# Reshaping a minibinder against a bacterial DUF1643 protein

The target was a bacterial DUF1643 domain-containing protein: MSGDDLFASSSDASICGCGRHRYRLSRRWGSKGGPTATFIMLNPSTADADVDDPTIRRCIGFARREGCTGLVVVNLYAWRATKPADLWTADDPVGPENDEAISGALRLARLHGGPVIAAWGAHARSDRVGAVRELTRGVVALTCLGVTEGGHPRHPLYVRGDQPLVELPHPSP

The starting design was a 65-residue minibinder: NFEEYLEEMRKELKEEFKGMSEKEKEKYLEKKEEWKVKYIEEPDPEDEKYLLGFIELVDEVKDEN

Backbone model:
């Protein structure tokens, strides 16, 4: 692959100075100009940026399947919490820079042509989902790896590797 | 179906663990425990089933390697 000879070369995370919010995590294994899969998840774990947990390993698999040379993870809530319940007691679970971080990732996805994959699951609250859907309007289409019975986009660990990306359903009135 | 998911994930985990040092396995298992706590009770019953199945697979595969 000419121009893409570089091996997987980088990972990165954007964490605030206080350490409470992680706005994005990225991995790259090919050309920086190539397609990038963008995953929009619930919230970051307390994990370090330099260690791939089971979720990130699965996301890499889907991104490679889609022909992408990298991935970016952004979140509905940037607050680093082990339990989703802790989001609801956090001082600012979204984070003051999170909408800009999401919008920036969406602009890069539009530029490079990679899919944007919703994967936040059933813990997400509808007001925040609506706010993030609004950030995508006119910029990118949302896809997902399937939905729960309640219409929530499923977490990547819960689906088979051959699950196709589908359009994320619009919410019911 | 769930059984096909388990077969697929087992194969993937075995291959991943073969490529890991003992230190990397320890880190992976630590992250798995954090992940498990994060999703300790999925609101959707099908998601919860897959969560528990994945956790059991990691434990099975780690004991084989």
């Amino acid at each position: 692959m000419s121009g893409d000879d570089l091996f997987a070369s980088s990972s990165d995370a954007s964490i605030c100075g206080c350490g409470r919010h992680r706005y994005r995590l990225s991995r790259r294994w090919g050309s920086k100009g190539g397609p990038t899969a963008t995953f929009i998840m619930l919230n970051p774990s307390t994990a370090d940026a330099d260690v791939d947990d089971p979720t990130i390993r699965r996301c890499i698999g889907f991104a490679r399947r889609e022909g992408c040379t990298g991935l970016v993870v952004v979140n509905l809530y940037a607050w680093r919490a082990t339990k989703p319940a802790d989001l609801w007691t956090a001082d600012d679970p979204v984070g003051p820079e999170n909408d800009e971080a999401i919008s920036g990732a969406l602009r890069l996805a539009r530029l490079h042509g990679g899919p944007v994959i919703a994967a936040w699951g059933a813990h997400a609250r509808s007001d925040r989902v609506g706010a993030v859907r609004e950030l995508t309007r006119g910029v990118v289409a949302l896809t997902c790896l399937g939905v729960t019975e309640g219409g929530h986009p499923r977490h990547p660990l819960y689906v088979r590797g051959d699950q196709p990306l589908v359009e994320l359903p619009h919410p019911s009135p | 179906n769930f059984e096909e998911y388990l077969e697929e994930m087992r194969k993937e985990l075995k291959e991943e663990f073969k490529g890991m040092s003992e230190k990397e396995k320890e880190k992976y298992l630590e992250k798995k425990e954090e992940w498990k706590v994060k999703y300790i009770e999925e609101p959707d019953p099908e998601d919860e089933k897959y969560l528990l199945g994945f956790i059991e697979l990691v434990d099975e595969v780690k004991d084989e390697n």

The target's site consisted mostly of loops. It offered nonpolar surface at Pro54, Leu157 and Tyr158, and positive charge at Arg57, Arg58, Arg154 and Arg160. The binder met it with three helices and the loop between the second and third.

All structures were predicted, and all verdicts on binding were computed from them rather than measured. Each round compared one substitution in the binder with the baseline, the best design up to that point.

## Round 1: Leucine in place of Trp35

With leucine in place of Trp35, the predicted strength of binding grew. The tryptophan, in helix 2, had hydrogen-bonded to the target's Thr55 and rested against its His155, Leu157 and Tyr158. Leucine kept only the Leu157 contact, while binder Lys38 reached target Pro84. A smaller hydrophobic side chain may have let the helix settle more comfortably. Leu35 entered the baseline.

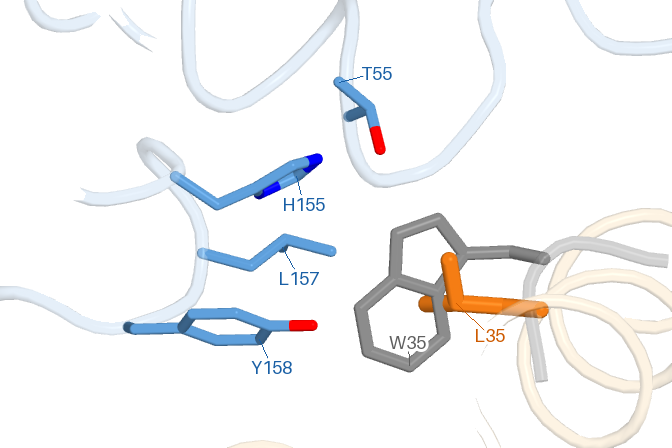
Leucine (orange) in place of Trp35 (gray), with target Thr55, His155, Leu157 and Tyr158 in blue. Only one of the repeated predictions is pictured each time, with dashes for its possible hydrogen bonds; some don't hold up in repeat predictions, and the text doesn't count them.

## Round 2: Glutamine in place of Glu24

With glutamine in place of Glu24, modelled binding deteriorated sharply. This helix 2 glutamate had only grazed target Arg57, yet the variant could not be placed reliably on the target. Its negative charge may have mattered at a distance from the arginine-rich site. The baseline kept Glu24.

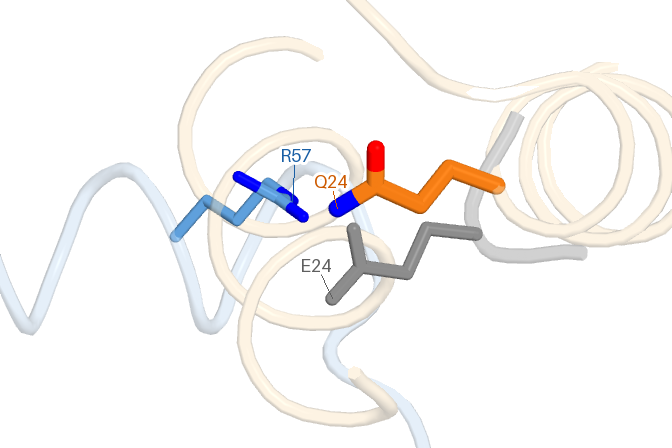
Glutamine in place of Glu24, overlaid on the earlier pose near target Arg57.

## Round 3: Phenylalanine in place of Tyr5

With phenylalanine in place of Tyr5, the complex showed greatly impaired binding in the prediction. The helix 1 ring still lay against target Val159 and Arg160, but the hydrogen bond to the backbone of target Leu157 disappeared. Binder Glu4 and Glu8 also lost salt bridges to target Arg160 and Arg58, respectively. The hydroxyl probably helped position the whole helix, and Tyr5 stayed.

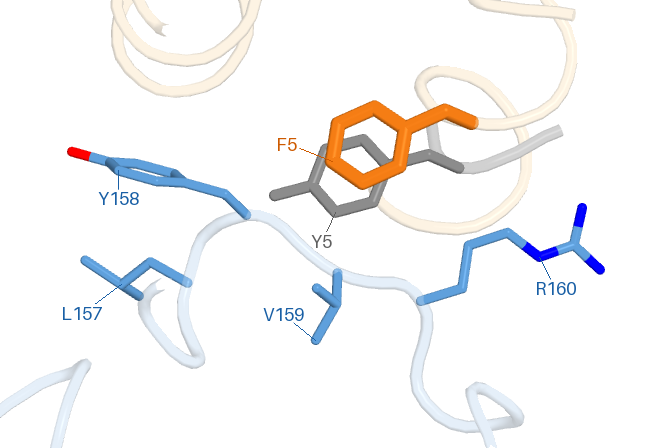
Phenylalanine in place of Tyr5, beside target Leu157, Tyr158, Val159 and Arg160.

## Round 4: Valine in place of Lys32

In terms of predicted binding, valine in place of Lys32 was neither a clear gain nor a clear loss. Either side chain, projecting from helix 2, merely brushed target Pro54. Binder Glu4 and Glu8 added contacts with target Arg160 to no evident benefit, and valine was not adopted.

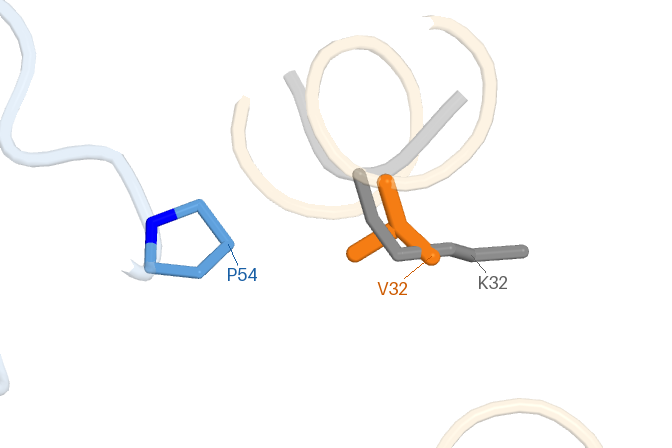
Valine in place of Lys32, near target Pro54.

## Round 5: Tyrosine in place of Met9

With tyrosine in place of Met9, computed binding strength shrank markedly. Methionine had leaned on target Arg58 from helix 1, whereas tyrosine hardly reached that residue or target Leu157. Among other rearrangements, binder Glu42 lost its hold on target Tyr158. The rigid ring perhaps fitted poorly where a flexible chain had sat. Met9 was retained.

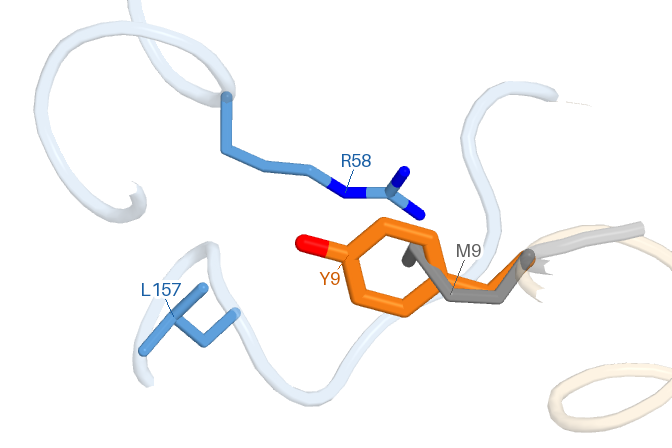
Tyrosine in place of Met9, with target Arg58 and Leu157.

## Round 6: Alanine in place of Leu35

With alanine in place of Leu35, binding was predicted to deteriorate severely. Leucine had touched target Leu157, while the alanine variant had no dependable binding arrangement. Together with round 1, this suggested a preferred size: tryptophan was bulkier than ideal, and a methyl group offered too little nonpolar surface. Leucine remained.

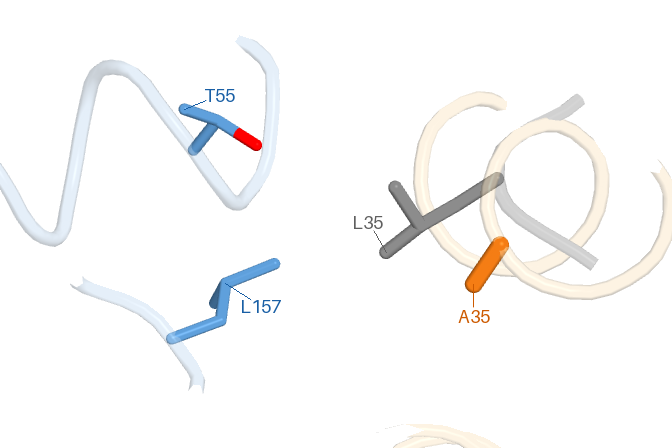
Alanine in place of Leu35, superimposed on the earlier pose beside target Thr55 and Leu157.

## Round 7: Glutamate in place of Tyr28

With glutamate in place of Tyr28, the modelled complex showed impaired binding. The helix 2 tyrosine had lain against target Pro54 and Arg57. Glutamate still touched the proline and formed a salt bridge with the arginine, but that charge pair apparently did not make up for a broad aromatic face. The substitution was dropped.

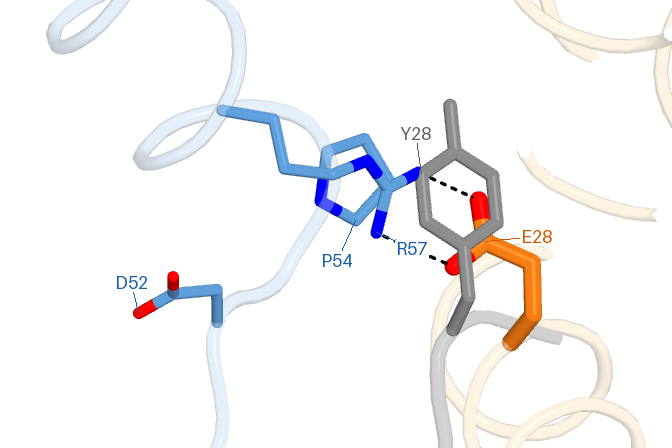
Glutamate in place of Tyr28, with target Asp52, Pro54 and Arg57.

## Round 8: Histidine in place of Asp44

For predicted binding, histidine in place of Asp44 was a large step backward. This loop residue moved from target Thr148 to target Ala122 and His123, and the binder shifted on the site. In helix 1, binder Glu8 lost its salt bridge to target Arg58. The small, acidic aspartate may have supported a loop shape that kept the binder aligned, and it stayed.

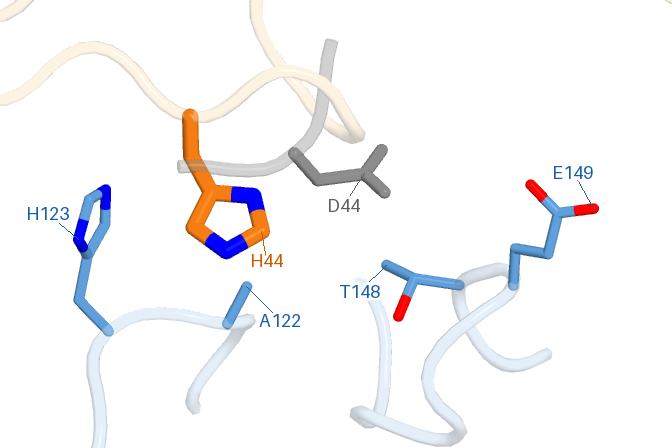
Histidine in place of Asp44, among target Ala122, His123, Thr148 and Glu149.

## Round 9: Tyrosine in place of Glu12

With tyrosine in place of Glu12, the expected strength of binding rose. A salt bridge from helix 1 to target Arg58 gave way to a ring resting on that arginine, whose flat charged group can suit aromatic partners. Binder Lys38 gained a hydrogen bond to the backbone of target Pro44, while binder Met9 eased away from target Arg58. The benefit may have come from both the ring and the wider resettling. Tyr12 joined Leu35 in the baseline.

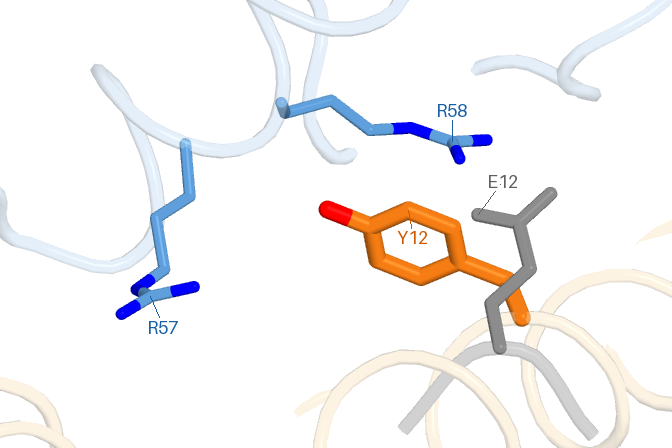
Tyrosine in place of Glu12, beside target Arg57 and Arg58.

## Round 10: Glutamine in place of Glu24

With glutamine in place of Glu24, now alongside Tyr12, predicted binding again deteriorated steeply. Glutamate had made only glancing contact with target Arg57, and once more the variant's position was uncertain. The repetition strengthened the case for a role of charge, though direct contacts did not explain the loss. Glu24 stayed.

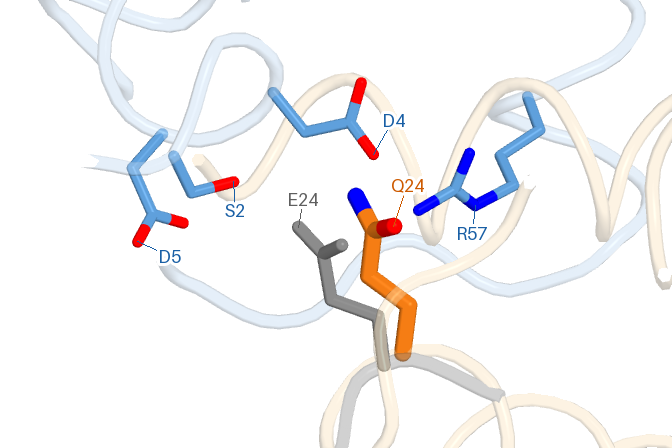
Glutamine in place of Glu24, overlaid on the earlier pose with target Ser2, Asp4, Asp5 and Arg57.

## Round 11: Asparagine in place of Met9

With asparagine in place of Met9, the complex showed much poorer computed binding. Methionine had skimmed target Arg58, Leu157 and Val159. Asparagine hydrogen-bonded to the arginine, but the binder's loop lost contacts with target Gly121, Ala122 and His123. Since tyrosine had also fared badly, the position seemed to prefer a flexible, nonpolar chain. The baseline was unchanged.

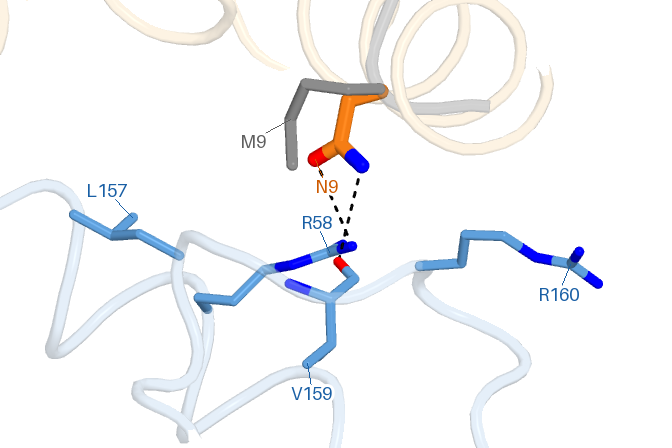
Asparagine in place of Met9, with target Arg58, Leu157, Val159 and Arg160.

## Round 12: Leucine in place of Lys27

In modelled binding, leucine in place of Lys27 came out about level with the baseline. Both side chains reached from helix 2 to target Val51, suggesting that lysine's hydrocarbon stem already supplied what leucine could offer. Lys27 was kept.

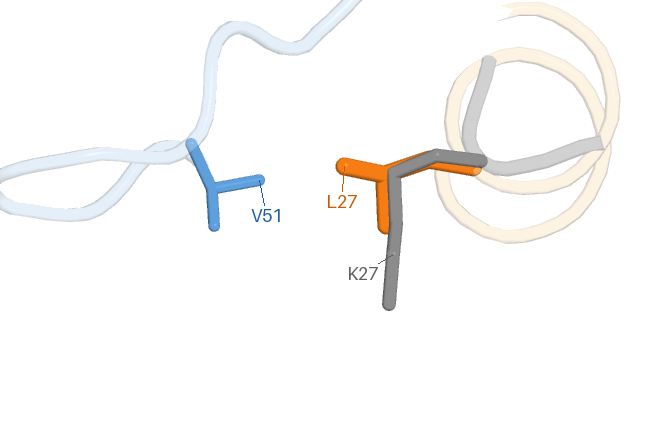
Leucine in place of Lys27, next to target Val51.

## Round 13: Tyrosine in place of Asp47

With tyrosine in place of Asp47, predicted binding strength fell. The loop aspartate had formed a salt bridge with target Arg154 and touched target Tyr158. Tyrosine spread across the target's Gly121, Thr148, Arg154, His155 and Tyr158, and hydrogen-bonded to the His155 backbone. However, the salt bridge vanished, as did hydrogen bonds from binder Lys38 and Glu42 to the target backbone. Wider coverage apparently did not repay those losses, and Asp47 remained.

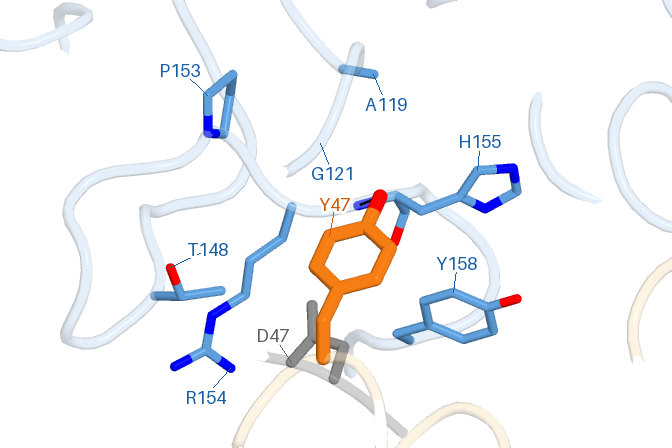
Tyrosine in place of Asp47, among target Gly121, Thr148, Arg154, His155 and Tyr158.

## Round 14: Asparagine in place of Lys31

With asparagine in place of Lys31, binding was expected to deteriorate. From helix 2, lysine had hydrogen-bonded to the backbone of target Thr46 and run along target Val51 and Asp53. Asparagine touched only target Asp53 and Pro54. It probably lacked the reach and positive charge suited to this acidic loop, and it was not carried forward.

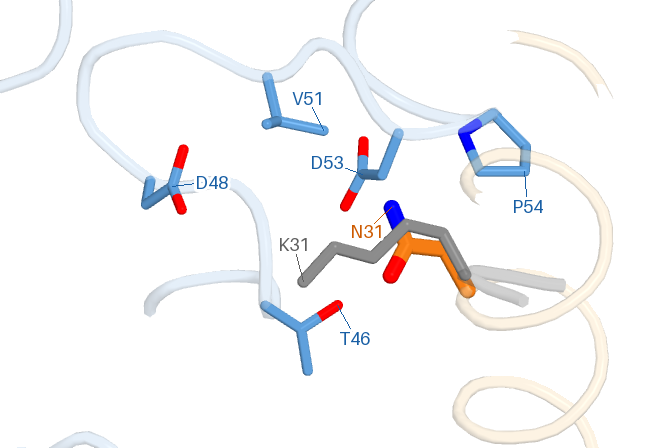
Asparagine in place of Lys31, with target Thr46, Asp48, Val51, Asp53 and Pro54.

## Round 15: Tryptophan in place of Glu4

With tryptophan in place of Glu4, the complex showed essentially unchanged predicted binding. Both residues lay against target Arg160 near the start of helix 1, but a backbone hydrogen bond replaced the salt bridge. The exchange appeared roughly even, and the baseline kept glutamate.

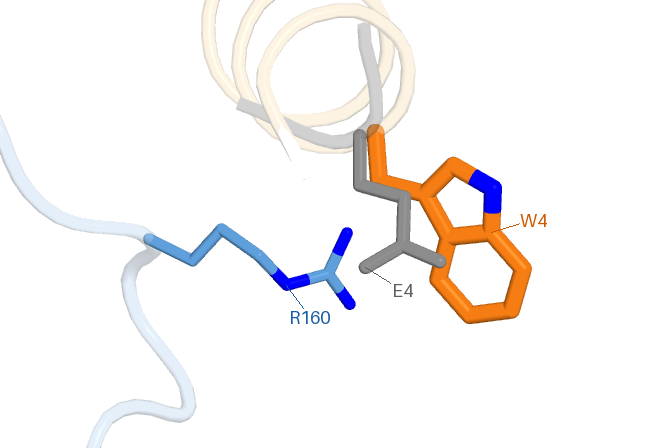
Tryptophan in place of Glu4, beside target Arg160.

## Round 16: Tyrosine in place of Lys32

In terms of computed binding, tyrosine in place of Lys32 was an improvement over the baseline. Like lysine and valine, tyrosine scarcely met target Pro54, so its own contacts did not explain the gain. Nearby, binder Lys31 and Glu34 settled against target Thr46, and binder Leu35 against target Pro54. The ring may have adjusted helix 2 in a way valine could not. Tyr32 was adopted.

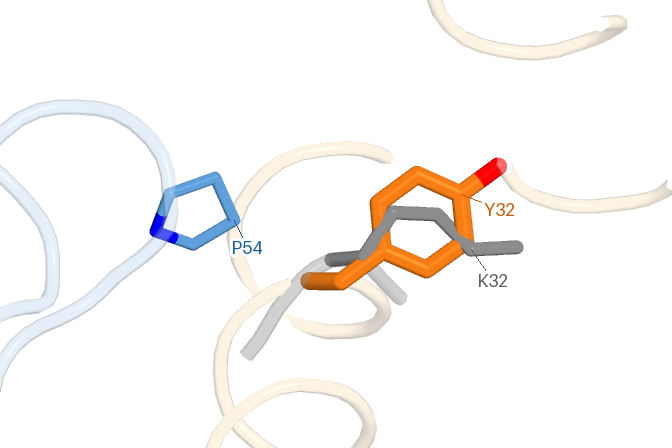
Tyrosine in place of Lys32, near target Pro54.

## The resulting design

The best design overall carried Tyr12, Tyr32 and Leu35. It was predicted to bind far better than the starting design, and its interface was modelled with confidence.

Its sequence was: NFEEYLEEMRKYLKEEFKGMSEKEKEKYLEKYEELKVKYIEEPDPEDEKYLLGFIELVDEVKDEN

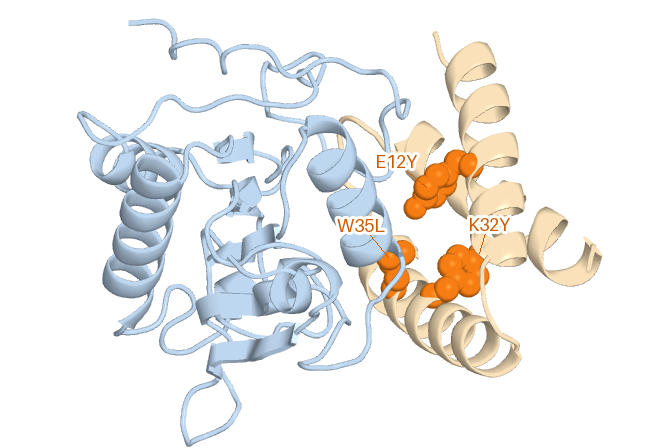
The whole final complex, with the target pale blue, the binder pale orange, and binder Tyr12, Tyr32 and Leu35 as orange spheres.

## What the target wanted from a binder

Around target Pro54, Leu157 and Tyr158, the predictions favored well-fitted nonpolar side chains: a medium-sized leucine at binder position 35 and an aromatic ring at 28, with tyrosine at 32 perhaps helping indirectly. Binder Tyr50, Leu51 and Phe54 also covered this patch, though they were never varied. Beside target Arg58, tyrosine was preferred at binder position 12 and flexible methionine at 9.

The favored polar anchors were binder Tyr5, with its hydroxyl on the backbone of target Leu157; binder Asp47, paired with target Arg154; and the long, positive binder Lys31, which finally reached target Thr46 and Asp48. Binder Glu24 and Asp44 were worth keeping despite their modest contacts, whereas positions 4 and 27 tolerated the replacements tried.

The predictions argued against neutralizing binder Glu24, removing the Tyr5 hydroxyl, making position 35 very small or very large, putting a bulky ring or short polar chain at 9, and exchanging the loop aspartates for rings. Neither a new salt bridge nor a broader footprint guaranteed better predicted binding.